Side-chain choices in a minibinder against ribonuclease VapC

An arginine on a helix of the bacterial ribonuclease VapC gave this site its most distinctive feature: in the starting complex, its positive side chain lay near both an acidic and a basic residue of the binder. The site also offered a tyrosine ring, small nonpolar surfaces and another arginine, which the 75-residue minibinder met mainly through its first helix. All structures and effects described here were computed from models of the interface, not measured.

Target sequence: MLVVDTNIVAYLLIEGDRTRDAQALYALDPEWRSEAFLLIEFSNILATYERSGDLARSQAEALLATAESRLRGLIALPHRVALEHARRFGVSAYDARFLAVAEKLRSPLVTEDARLRAAAPSLTRSLAEALMAP

Starting binder sequence: HETPREKLRRILLDEERDLSLIEKGLKAAIEILQEALAEAGGGSQTLIAYIAYLKRKLAETQAKLREVRRQLAQV

Each design was compared with the baseline, meaning the best binder up to that point, beginning with the starting sequence.

1. The binder with A28->D was a far weaker predicted hit than the baseline. A28, on helix 1, had only grazed target R20 and A24, and with aspartate the binder could not be placed reliably. Although an acid might have paired with R20, the space probably could not accommodate a larger, charged group that is costly to remove from water. Alanine was kept.

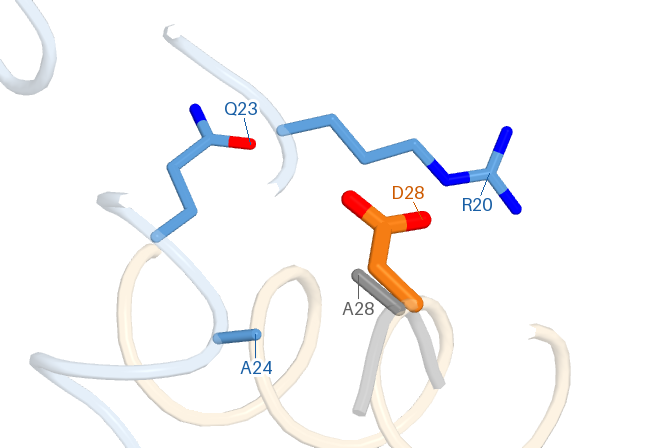
Binder A28->D is shown with target R20, Q23 and A24, with the old side chain in gray, the new one in orange and target residues in blue. Dashes in these pictures mark polar contacts in a single prediction; only those that persist from model to model count as bonds in the text.

2. With K24->P, the binder was expected to bind about as tightly. Proline rested against target Q23, as lysine had, suggesting that the positive charge contributed little. Proline usually disturbs a helix, and the contacts did not explain why it was tolerated here. The baseline retained K24.

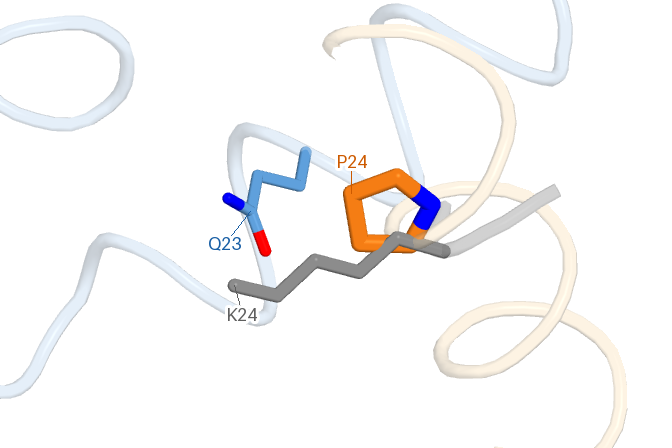
Binder K24->P is shown beside target Q23.

3. With E31->Q, the modelled complex seemed more loosely bound. Binder E31 had formed a salt bridge with target R20, whereas the glutamine variant had no dependable binding arrangement. Glutamine has nearly the shape of glutamate but no charge, so the lost attraction was the likely cause. E31 stayed.

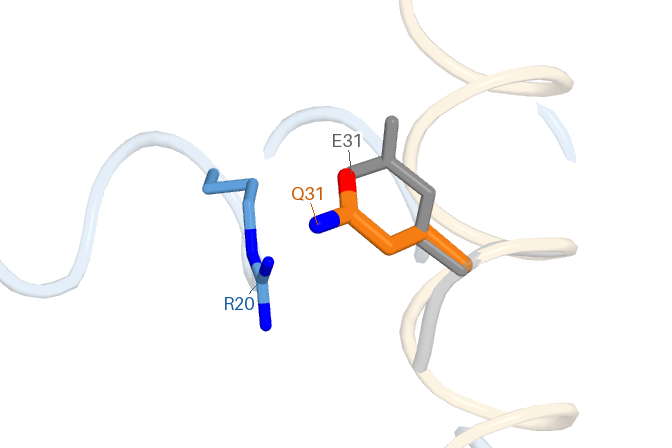
Binder E31->Q is shown beside target R20.

4. The binder with I32->V was computed to be a much weaker hit. I32 had packed against target R20 and D21, and with valine the binder's position became uncertain. Both side chains are branched and nonpolar, but valine is one carbon smaller, so isoleucine's extra reach appeared to matter. The mutation was dropped.

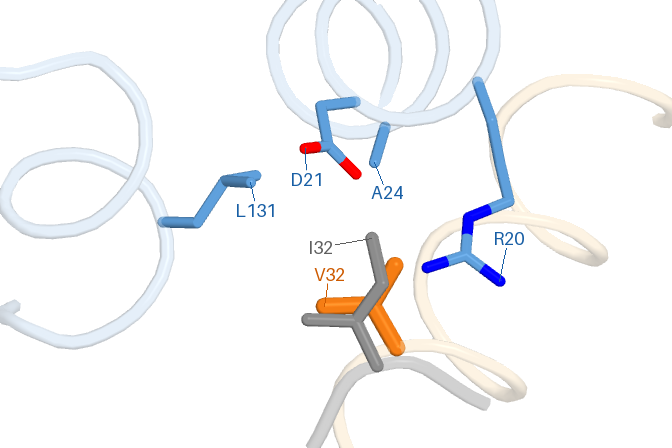
Binder I32->V is shown among target R20, D21, A24 and L131.

5. With D18->N, the binder was expected to bind more tightly. D18, earlier in helix 1, had made a salt bridge with target R70. Asparagine instead lay against R70 and formed a hydrogen bond to target Y26. A salt bridge does not always repay the cost of stripping water from its charges, which may have favored the neutral amide. This design became the baseline.

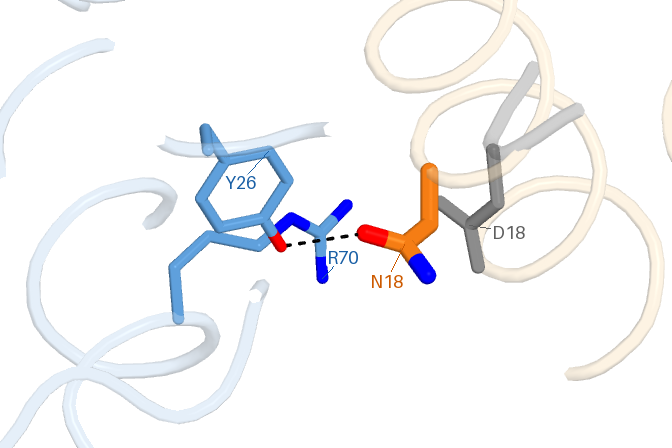
Binder D18->N is shown with target Y26 and R70.

6. With L26->F, the predicted complex seemed more tightly bound. Both side chains packed on target A27, whose methyl group the broad aromatic ring may have covered better. Elsewhere, binder A28 gained packing on target A24, while binder A29 and L54 lost contact with target L28, and binder Y50 with target P134. The benefit could therefore have involved a shift in how the binder sat. F26 was carried forward.

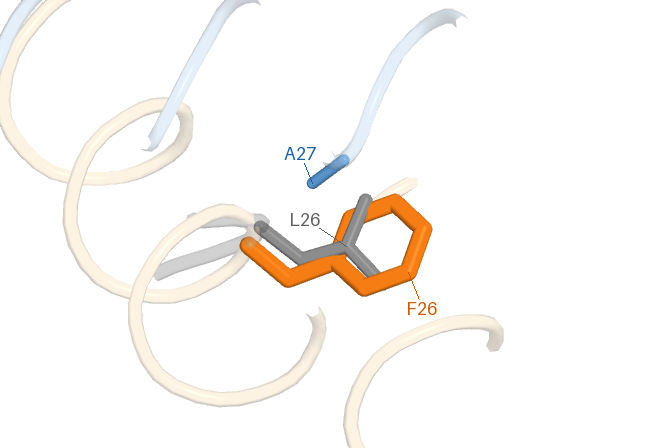
Binder L26->F is shown beside target A27.

7. The binder with R17->Q was a far stronger predicted hit than the baseline. R17 had no stable target contact in that baseline, and in the starting complex it had lain near the like charge of target R70. Glutamine formed hydrogen bonds to target T66 and R70 and also packed against T66. The mutation probably both relieved repulsion and supplied a suitable polar partner. Q17 joined the baseline.

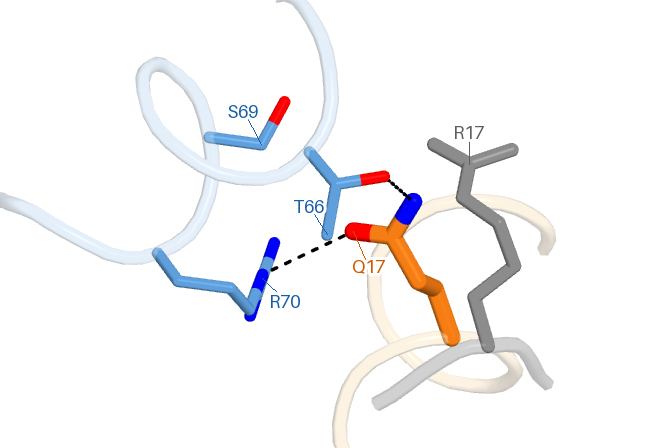
Binder R17->Q is shown with target T66, S69 and R70.

8. With E39->A, the binder was expected to bind about as tightly as before. Neither residue, late in helix 1, made a lasting contact with the target, which plausibly explained why removing a charge mattered so little. E39 was retained.

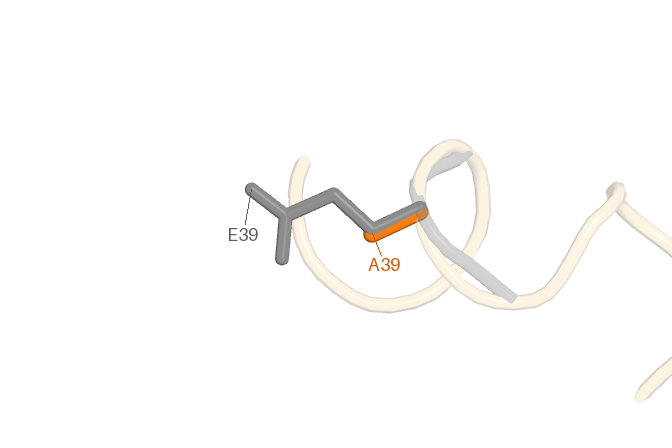
Binder E39->A is shown with no target residue close enough to be drawn.

9. With F26->P, the modelled complex seemed far more loosely bound. Binder F26 had rested on target A27, and the proline variant found no convincing placement. Proline removed the aromatic surface and, lacking a backbone amide hydrogen, may also have distorted helix 1. These effects could not be separated. F26 remained.

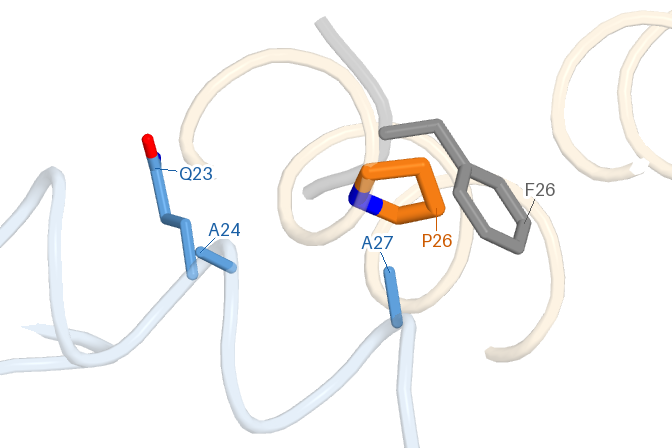
Binder F26->P is shown laid onto the earlier design's pose, with target Q23, A24 and A27.

10. The binder with E31->R was predicted to be a weaker hit. The salt bridge to target R20 gave way to a glancing contact between like charges. Since both neutralizing and reversing the charge had been unfavorable, this position appeared to need an acid opposite R20. The baseline kept E31.

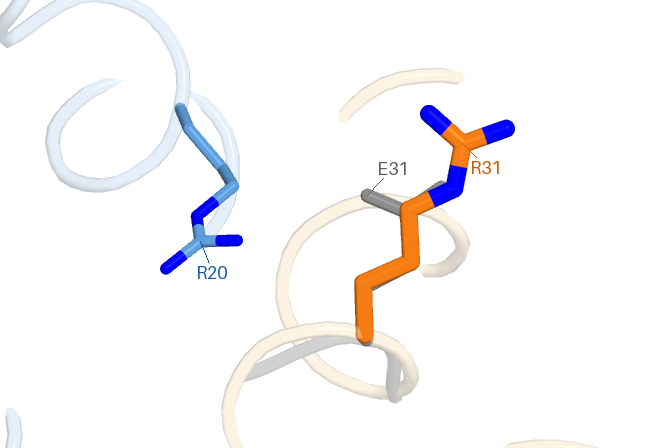
Binder E31->R is shown beside target R20.

11. With L21->A, the binder was expected to bind far less tightly. Leucine had packed against target Y26 and R70, but alanine reached only Y26. Target R70 also lost its salt bridge with binder D14 and its hydrogen bonds with binder Q17 and N18. Leucine's bulk probably held the flexible arginine where these polar partners could meet it, so L21's influence extended beyond its own contacts. Leucine was kept.

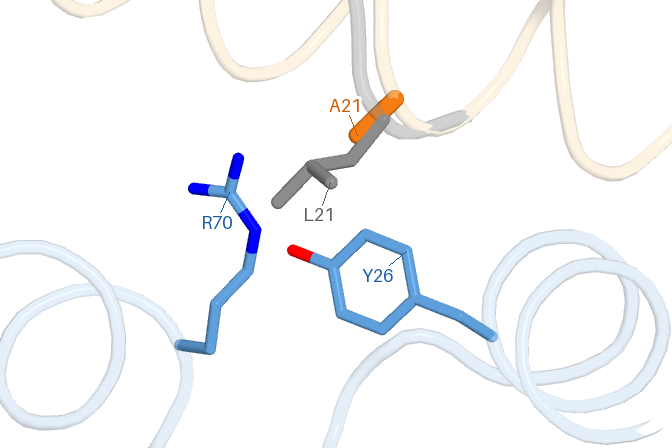
Binder L21->A is shown with target Y26 and R70.

12. With N18->D, the computed complex seemed more loosely bound. Aspartate preserved the hydrogen bond to target Y26 and the packing on target R70, but replaced the hydrogen bond to R70 with a salt bridge. As in design 5, the neutral residue fared better. With binder D14 already paired to R70, another acid may have gained too little to offset its loss of water. N18 stayed.

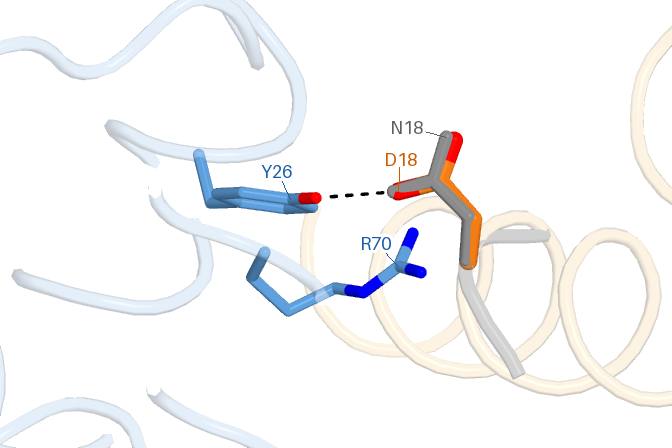
Binder N18->D is shown with target Y26 and R70.

13. The binder with L33->F was a stronger predicted hit. L33 had touched target M132 in the starting complex but had no persistent target contact in the baseline. Phenylalanine packed on M132, probably because its larger ring spanned the gap, and methionine's flexible, sulfur-containing side chain generally suits aromatic partners. F33 was carried forward.

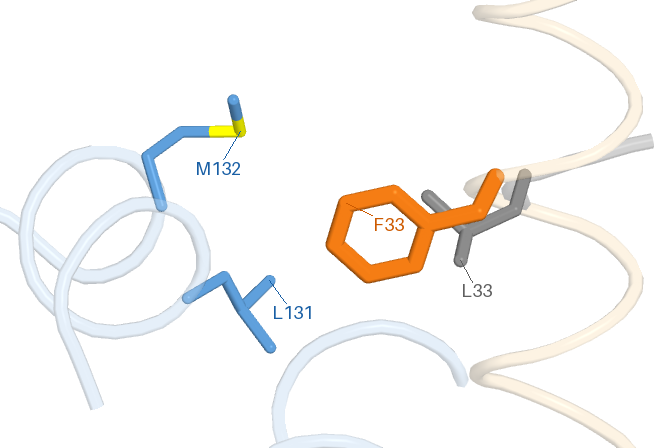
Binder L33->F is shown with target L131 and M132.

14. With L21->M, the binder was expected to bind roughly as tightly. Methionine maintained the packing on target Y26 and R70 and also reached target L12, without clear benefit. Set beside the alanine result, this suggested that the position needed enough nonpolar bulk to support R70, which either leucine or methionine supplied. L21 remained in the baseline.

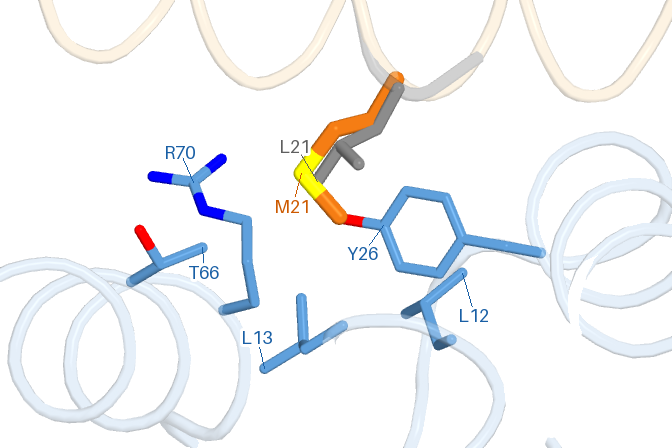
Binder L21->M is shown among target L12, L13, Y26, T66 and R70.

15. With K24->Q, the predicted complex seemed about as tightly bound. Lysine only brushed target Q23 in this baseline, whereas glutamine formed a hydrogen bond to it. Such a bond may simply have replaced one with water, consistent with the earlier indifference to proline here. The mutation was not adopted.

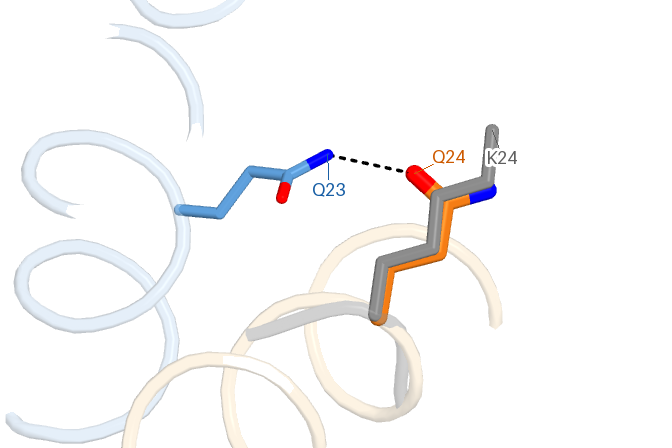
Binder K24->Q is shown beside target Q23.

16. The binder with N18->M was predicted to be a comparable hit to the baseline. Asparagine had formed hydrogen bonds to target Y26 and R70 and packed on R70, while methionine made only faint contact with either. The contacts alone did not explain the tie. Together with the aspartate results, it suggested that avoiding a negative charge here mattered more than making those hydrogen bonds. N18 was retained.

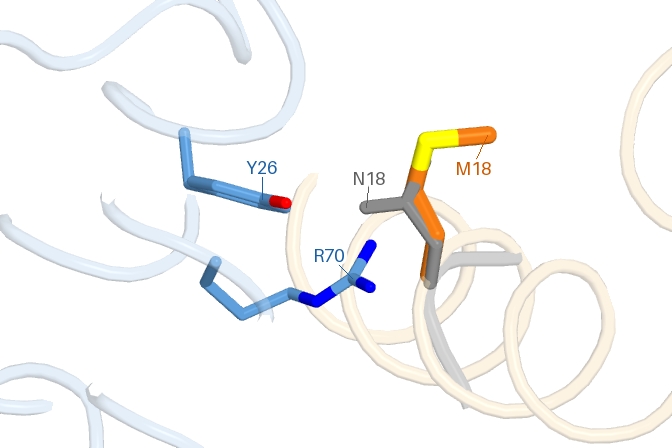
Binder N18->M is shown with target Y26 and R70.

The best binder overall was design 13, which carried R17->Q + D18->N + L26->F + L33->F. It was predicted to bind far better than the starting binder, and its interface was modelled with confidence.

Final binder sequence: HETPREKLRRILLDEEQNLSLIEKGFKAAIEIFQEALAEAGGGSQTLIAYIAYLKRKLAETQAKLREVRRQLAQV

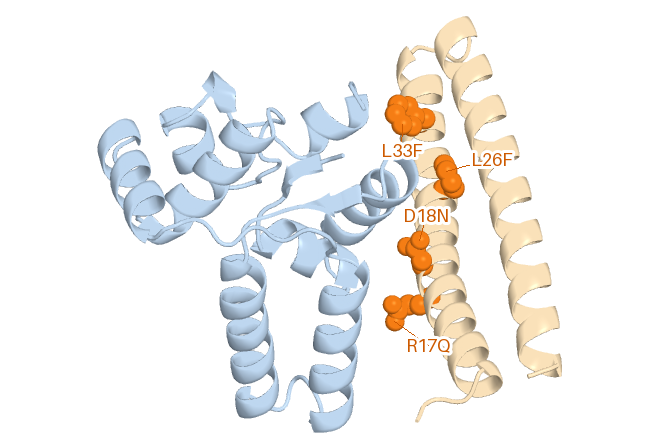
The whole final complex is shown with the target in pale blue, the binder in pale orange and the side chains that differ from the start as orange spheres.

Taken together, the predictions favored a binder helix that treated the target's arginines differently. Around target R70, they favored neutral residues at binder positions 17 and 18: glutamine at 17, which also reached target T66, and asparagine or methionine at 18. Leucine or methionine at binder position 21 provided bulk against target Y26 and R70. Binder D14 supplied salt bridges to target R70 and R72, although it was never varied. Around target R20, the predictions favored an acid at binder position 31, a small alanine at 28 and isoleucine at 32, with the untested binder E35 also pairing with R20. Phenylalanines at binder positions 26 and 33 suited the nonpolar surfaces of target A27 and M132, while binder positions 24 and 39 tolerated the substitutions tried.

On the binder, the predictions disfavored arginine at 17, aspartate at 18 or 28, loss or reversal of the charge at 31, smaller side chains at 21 or 32, and proline at 26.